Shaping a minibinder for a lysine-rich face of a DUF1508 protein

The surface this binder covers is built around a helix, where methionine and alanine side chains lie among serines and a run of positive charges. Loops flank the helix, adding a valine, a tyrosine and more lysines, and the end of the chain offers exposed backbone for hydrogen bonding. The surface belongs to a DUF1508 domain-containing protein from Gammaproteobacteria, and the binder is an 82-residue miniprotein with four helices.

Target sequence: MFEIYKDRSGKSRFRLRARNGEIICASQGYVSRSGCMKGIKSLAKNSASKDSFDAKQNRAGKWSFNVRAANNKVIATSQSYADKASMNRGIKSIMTNAPKLKIK

Starting binder: MDREVELTFGDFDRMVNLAIDRLAERNGMSDEERRAARALADAMDGADAGRRAQRRLSPRQRRLFDELERLYEEAYEEIAAQ

Here is the predicted structure of the unmutated complex.
């Protein structure tokens, strides 16, 4: 489920929560609420394709991913995962839940 | 109670179209001005793109963008109430 909130600088952001309350991914700051809503639409659209997910492992061995739009801009960034399997479950959760466009 | 809203992709298009239509109506916009307003709204989608576009706005363009944002929020609330 998507949640829209204001960050410390007053910008609008969204995050996607799994059913267990875990934050799967979060957006950058948008200057406007309408831009943030368009970001939600973009995530829901692009999450249909695994090619939109850009996975990385950092120097500490932790995994994360970005979700990218067709123009290669980052829509949202995941939390850090201890292993690749956990990250892949997060990706699958986005692919299942983002297209539902449920917003709180 | 927190409100949950389930939107369709079509609802996003409806919100934009309603907001643009109402903006144009309230301000007596020509078809060309309406198209420019939509192009500006589309340019404001990303955080970086939105920031660069905002810095180029005239005072009139800024007021119209702020009004469009209010109209977009109103359209969202109307759809969320259905």
């Amino acid at each position: 489920m998507f949640e829209i909130y204001k960050d410390r600088s007053g910008k609008s952001r969204f995050r996607l929560r799994a059913r267990n309350g875990e934050i799967i991914c979060a957006s950058q700051g948008y200057v406007s609420r309408s831009g943030c809503m368009k970001g939600i639409k973009s995530l829901a659209k692009n999450s249909a394709s695994k090619d939109s997910f850009d996975a990385k492992q950092n120097r500490a061995g932790k995994w994360s991913f970005n979700v990218r739009a067709a123009n290669n801009k980052v829509i949202a960034t995941s939390q850090s995962y201890a292993d690749k399997a956990s990250m892949n479950r997060g990706i699958k959760s986005i692919m299942t839940n983002a297209p539902k466009l449920k917003i709180k | 109670m927190d409100r949950e809203v389930e939107l369709t992709f079509g609802d996003f298009d409806r919100m934009v179209n309603l907001a643009i239509d109402r903006l144009a109506e309230r301000n007596g916009m020509s078809d060309e001005e309406r198209r420019a307003a939509r192009a500006l709204a589309d340019a404001m989608d990303g955080a970086d793109a939105g920031r660069r576009a905002q810095r180029r706005l005239s005072p009139r363009q800024r007021r119209l963008f702020d009004e469009l944002e209010r109209l977009y929020e109103e359209a969202y609330e109307e759809i969320a109430a259905q």

All structures and binding outcomes here are computational estimates, and none has been measured.

At the start, the binder's Val5 and Leu7 form backbone hydrogen bonds with the target's Ile103 and Leu101, while its first, second and fourth helices meet the target helix. Each variant makes one substitution in the template, meaning the best design so far, and is compared with it.

A41H puts histidine in the binder's second helix, where Ala41 makes a backbone hydrogen bond to the target's Lys38. If this substitution goes ahead, the template is predicted to remain the better binder, so alanine stays. His41 keeps the bond and rests against Lys38, but binder Asp2 loses contact with target Lys104, and binder Glu69 loses its bond to the backbone of target Ser34. The larger ring may shift the fit elsewhere.

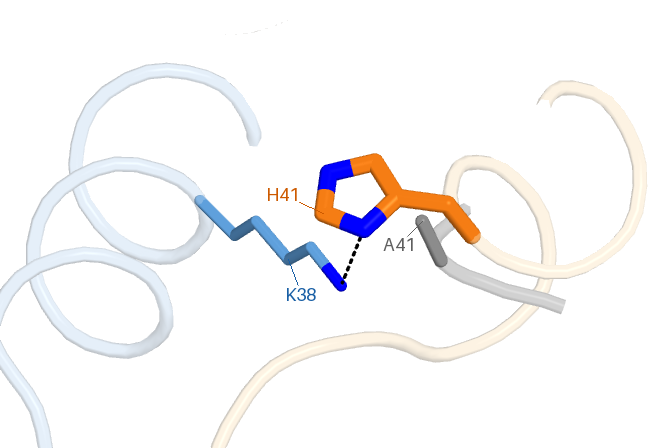
A41H beside target Lys38, with the old binder laid onto the new pose, the old side chain in gray, the new one in orange and the target residue in blue. The close-ups each come from a single predicted structure, whose polar contacts are dashed; the discussion ignores those that don't recur across predictions.

D45G removes a side chain one turn further along, where Asp45 lies against the target's Lys38 and forms a salt bridge with it. The binder with D45G is predicted to underperform the template by a wide margin and is set aside. No reliable bound arrangement emerges, so there are no new contacts to explain the result.

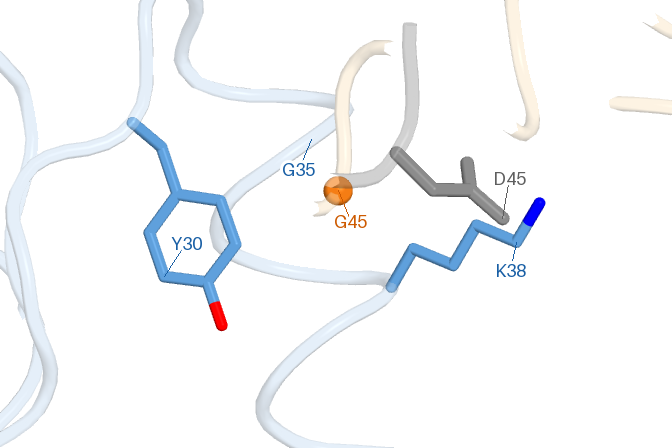
D45G with target Tyr30, Gly35 and Lys38.

The binder's third helix is altered by Q54F, at a glutamine that only grazes the target's Val31. Its predicted grip tightens, and this variant becomes the template. Phe54 settles against Val31, and binder Arg51 gains contact with target Lys11 and Val31, although binder Asp2 leaves target Lys104. A nonpolar ring probably covers the valine better than a polar amide does.

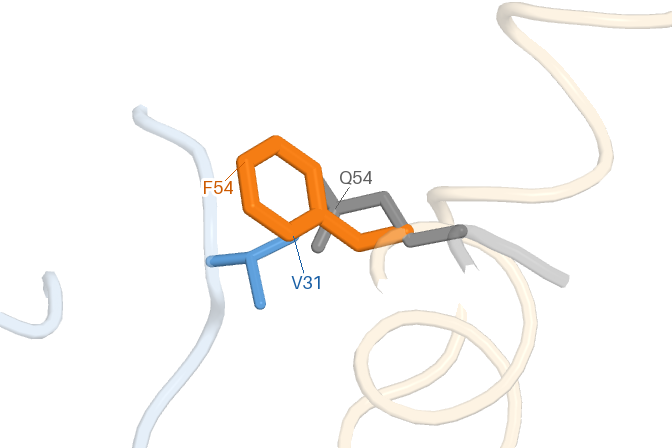
Q54F next to target Val31.

D45G is now made with Phe54 in place, again removing the aspartate that touches and pairs with target Lys38. Against the target, this variant is predicted to perform better than the template, and it is carried forward. Gly45 sits at the edge of contact with target Tyr30, Gly35 and Lys38, while binder Glu69 loses a bond to the backbone of target Arg33. Glycine may allow a close approach that helps only once Phe54 is present, though the contacts do not settle why the outcome reverses.

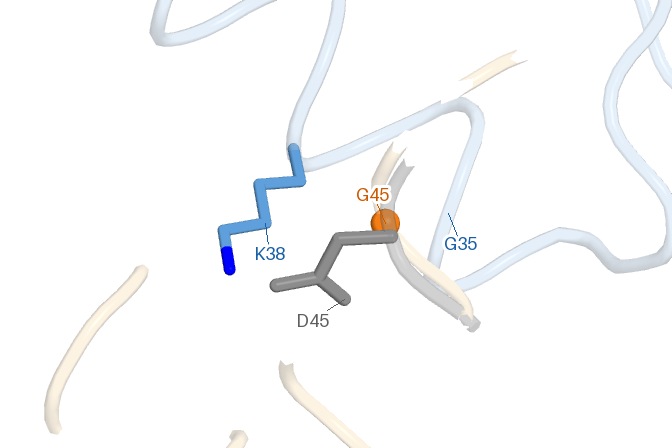
D45G with target Gly35 and Lys38.

F12L changes the binder's first helix, where Phe12 nestles among the target's Met37, Ile40, Lys41 and Leu101. As a result, predicted affinity is lost, and phenylalanine stays. Leu12 reaches only Lys41 and Leu101, and binder Leu7 loses its packing against target Ile103. Leucine is hydrophobic too, but its shape seems to leave part of this patch uncovered.

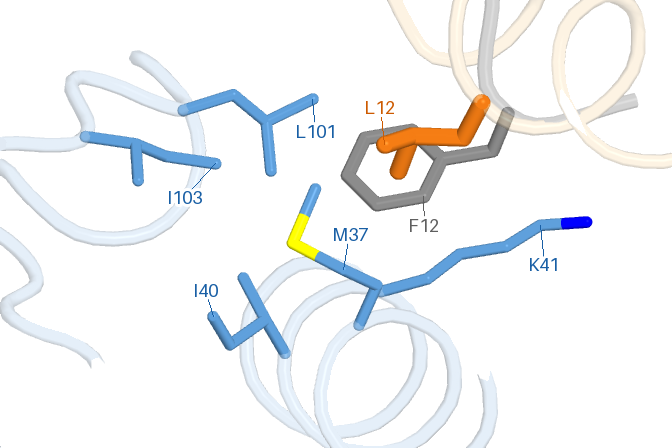
F12L among target Met37, Ile40, Lys41, Leu101 and Ile103.

G46D adds an acid to the loop after the binder's second helix, where Gly46 just brushes target Tyr30. With this substitution, the template is expected to be outperformed, so Asp46 is kept. It makes only glancing contact with the target's Tyr30, Asn71 and Lys73. Attraction to the nearby lysine is a plausible reason, even though Asp46 forms no steady salt bridge in this model.

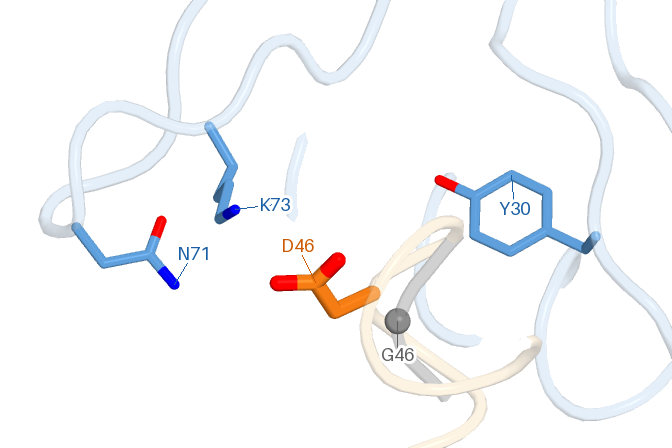
G46D near target Tyr30, Asn71 and Lys73.

R3Y replaces an arginine in the binder's opening loop that lightly touches target Ile103 and Lys104. The binder with R3Y falls far short of the template in the prediction and is dropped. Tyr3 touches the same pair just as lightly. Elsewhere, binder Glu73 loses its packing and salt bridge with target Arg33, while binder Asp46 gains a bridge to target Lys73. A shift in the overall fit may be responsible, since the local contacts explain little.

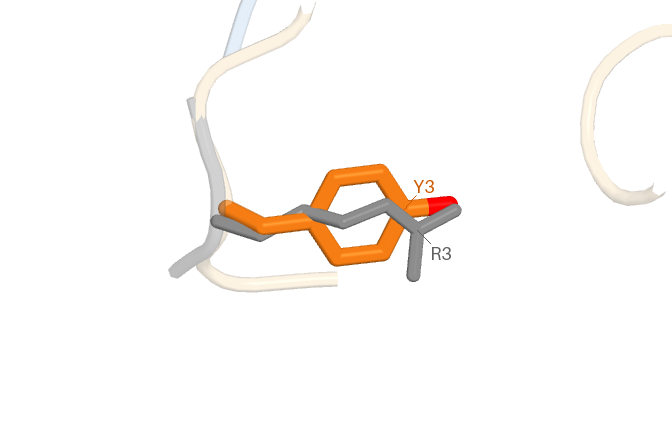
R3Y, with no target residue close enough to be drawn.

The first helix is altered by M15Y, at a methionine on the fringe of the target's Met37. The binder's modelled grip loosens sharply, so Met15 is retained. Tyr15 finds no lasting contact with the target. Its rigid ring may fit poorly in a space that suits a flexible chain.

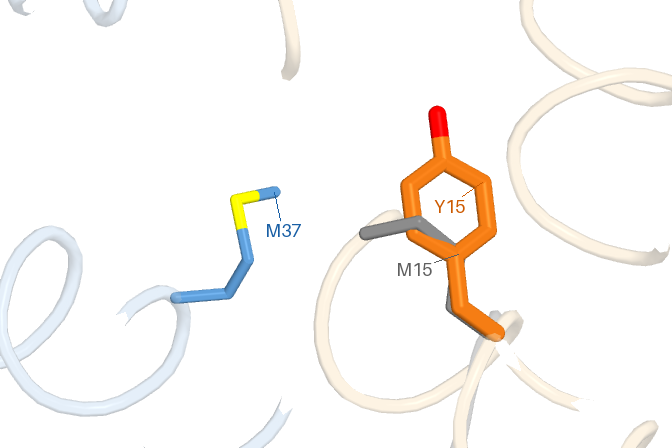
M15Y beside target Met37.

F9D puts an acid in the same helix, where Phe9 lies across the target's Lys41, Ala44, Lys45 and Leu101. This variant is computed to bind less well than the template and is not kept. Asp9 holds on to Lys41 alone, and the salt bridge from binder Glu73 to target Arg33 disappears. Despite its lysines, this spot appears to want a hydrophobic partner, which makes sense because a lysine's charge sits at the end of a long hydrocarbon stem.

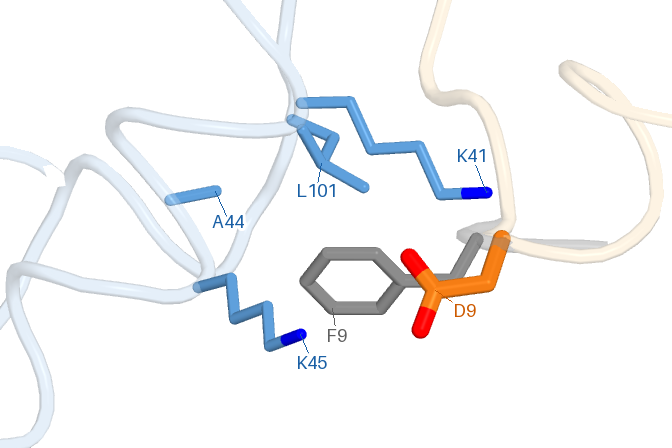
F9D with target Lys41, Ala44, Lys45 and Leu101.

R51Y changes a third-helix arginine that contacts target Lys11 and Val31 and hydrogen bonds to the backbone of target Gly29. Predicted affinity is neither gained nor lost, and the template stands. Tyr51 keeps only the Val31 contact. New links from binder Asp46 to target Lys73 and from binder Glu69 to target Ser32 may offset the losses.

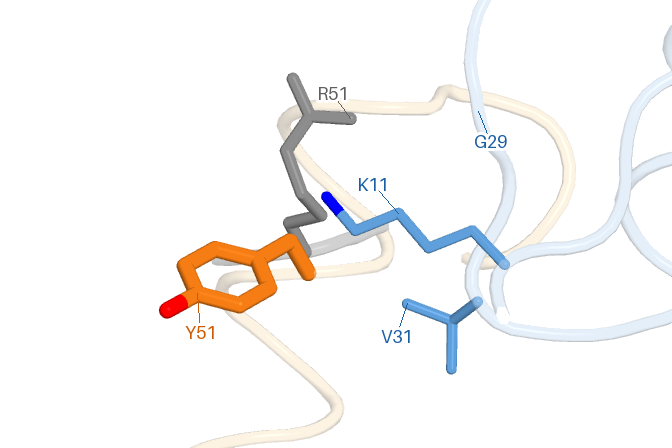
R51Y with target Lys11, Gly29 and Val31.

F65R introduces a charge into the binder's fourth helix, where Phe65 rests on target Ser32. If it goes ahead, the template is expected to be much the better binder, so Phe65 remains. Arg65 has no stable target contact, and binder Met44 comes away from target Val31, although binder Glu69 gains a hydrogen bond to Ser32. The phenylalanine probably supports the nonpolar packing around this target loop.

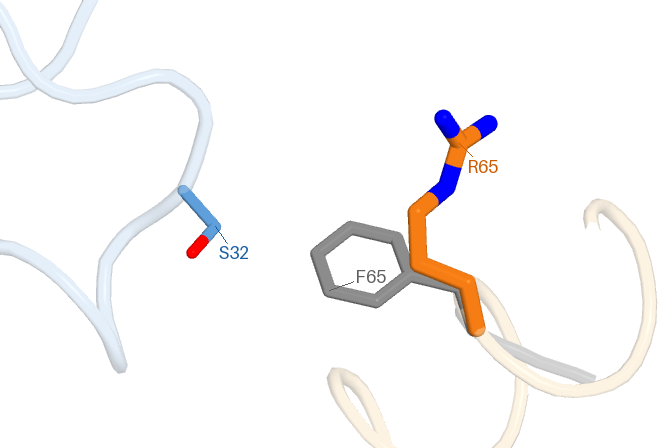
F65R beside target Ser32.

M1S swaps the binder's first residue, a methionine with no consistent target contact, for serine. The binder with M1S is predicted to outbind the template and takes its place. Ser1 only skims the target's Lys104. A small polar residue may suit this chain end, but so faint a contact does not explain the gain.

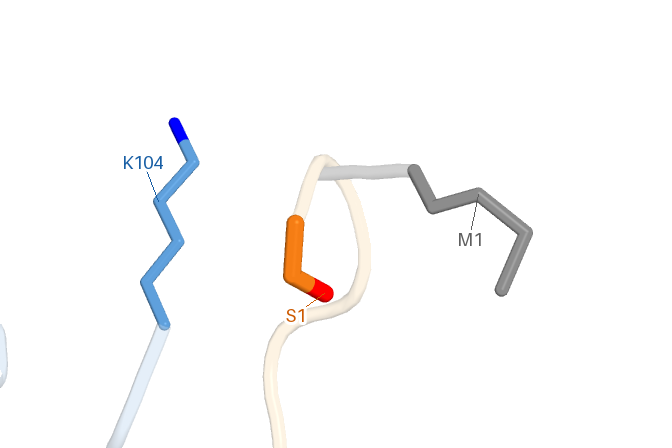
M1S near target Lys104.

The updated binder is altered by A41H, with Ala41 now only just reaching target Lys38. Its predicted grip stays about as it was, and alanine is kept. His41 leans on target Ser34, and binder Asp42 gains packing against Lys38. The losses that accompanied histidine earlier do not recur, which may be why it is tolerated on this template.

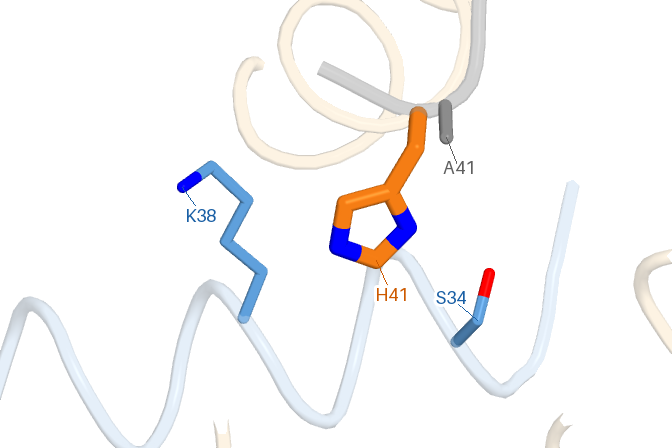
A41H with target Ser34 and Lys38.

F12I returns to binder Phe12, which in this template contacts target Met37, Lys41 and Leu101. Against the target, the variant is predicted to perform on par with the template, which is unchanged. Ile12 preserves all three contacts. Since leucine lets go of Met37 and isoleucine does not, covering the patch seems to matter more than having an aromatic ring.

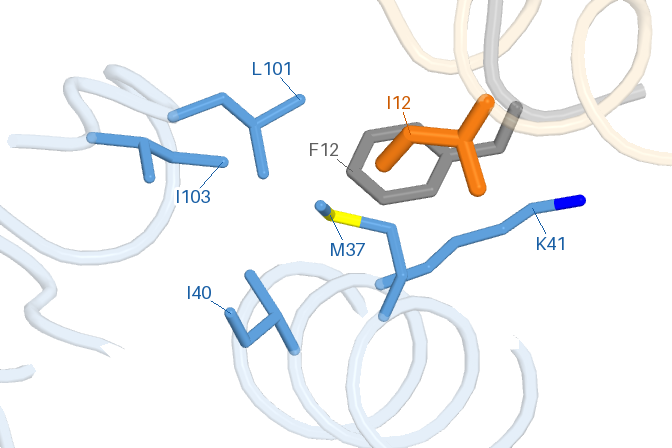
F12I among target Met37, Ile40, Lys41, Leu101 and Ile103.

Y72T shortens a fourth-helix tyrosine that spans the target's Ser34 and Met37. As a result, computed affinity falls, and Tyr72 stays. Thr72 still meets Ser34 but is apparently too short to reach Met37. As with F12L, a poorer outcome accompanies less coverage of that methionine.

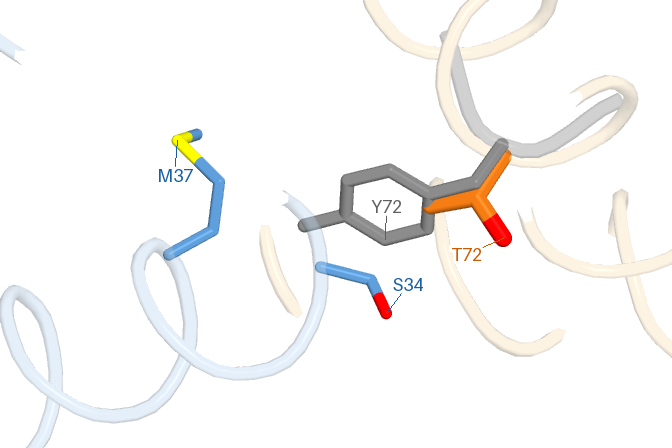
Y72T with target Ser34 and Met37.

F54L trades the binder's ring on target Val31 for a branched side chain. If it goes ahead, the template is expected to be matched, so Phe54 is retained. Leu54 still covers Val31, suggesting that hydrophobic contact is what counts here. Binder Ala47 and Phe65 lose touch with target Tyr30 and Ser32. In possible compensation, target Lys73 gains a salt bridge with binder Asp46 and is no longer close to the like charge of binder Arg52.

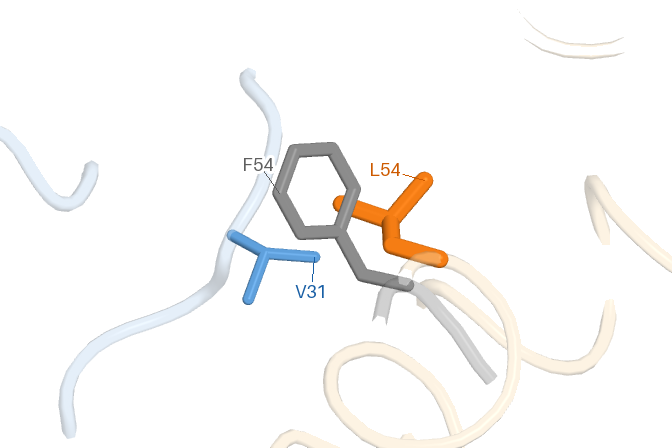
F54L next to target Val31.

R3K exchanges one positive residue for another where binder Arg3 grazes target Ile103 and Lys104. The binder with R3K matches the template in predicted binding, and arginine stays. Lys3 makes the same faint contacts. Set beside R3Y, this suggests that a flexible, positive side chain suits the position, though the contacts do not show why.

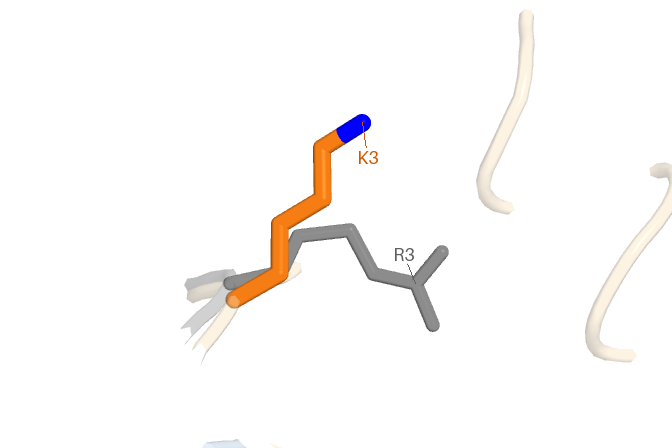
R3K, with no target residue near enough to appear.

The second helix is altered by G45Y, where glycine lies just within reach of target Tyr30, Gly35 and Lys38. The binder's predicted grip loosens, and Gly45 remains. Tyr45 presses against the target's Ser34, Gly35 and Lys38. Binder Asp42 and Asp48 lose their salt bridges to target Lys38 and Lys73, although binder Asp46 gains one to Lys73. The ring may wedge the surfaces apart, adding contact of its own at its neighbors' expense.

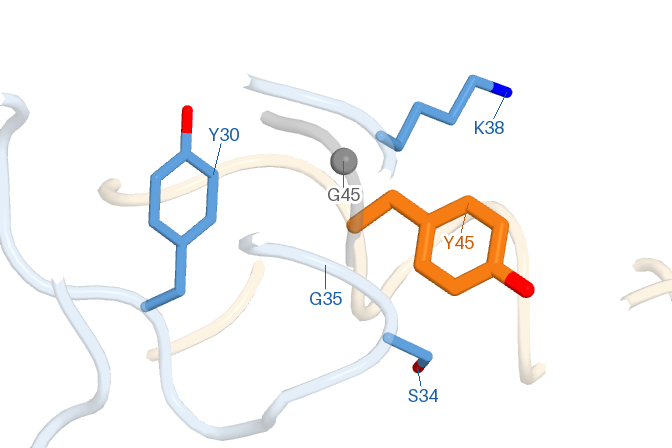
G45Y with target Tyr30, Ser34, Gly35 and Lys38.

The best design overall carries M1S+D45G+G46D+Q54F. It is predicted to bind far better than the starting design, and its interface is modelled with confidence.

Final binder: SDREVELTFGDFDRMVNLAIDRLAERNGMSDEERRAARALADAMGDADAGRRAFRRLSPRQRRLFDELERLYEEAYEEIAAQ

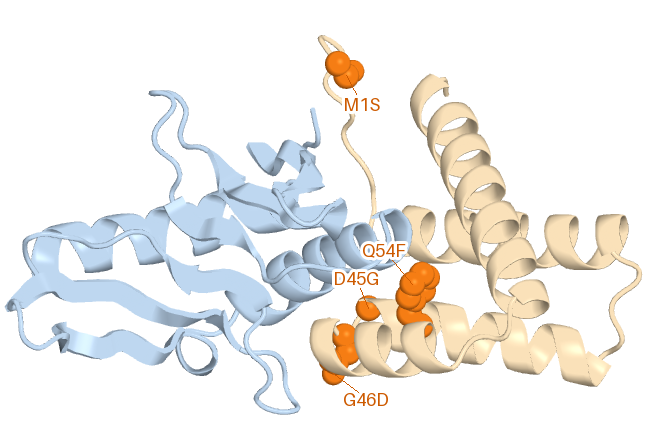
The whole final complex, with the target in pale blue, the binder in pale orange and the side chains that differ from the start as orange spheres.

For all the positive charge on this target, the predictions favor a binder that covers its nonpolar patches. Along the target helix, that means binder Phe9 across Ala44 and the lysine stems, phenylalanine or isoleucine at position 12, and Tyr72 reaching target Met37. At the target's Val31 and Ser32, they favor phenylalanine or leucine at binder position 54, together with Phe65. Around these patches, the best model keeps the backbone pairing of binder Val5 and Leu7 with the target's tail, hydrogen bonds from binder Glu69, and acids at binder positions 13, 42, 46 and 48 near target lysines.

Glycine is favored at binder position 45, but only on the template that already has Phe54. Serine is preferred to methionine at position 1, and arginine or lysine suits position 3. The predictions argue against tyrosine at positions 3, 15 and 45, against trading the rings at 9 and 65 for charges, and against side chains at 12 or 72 that lose contact with the target's Met37.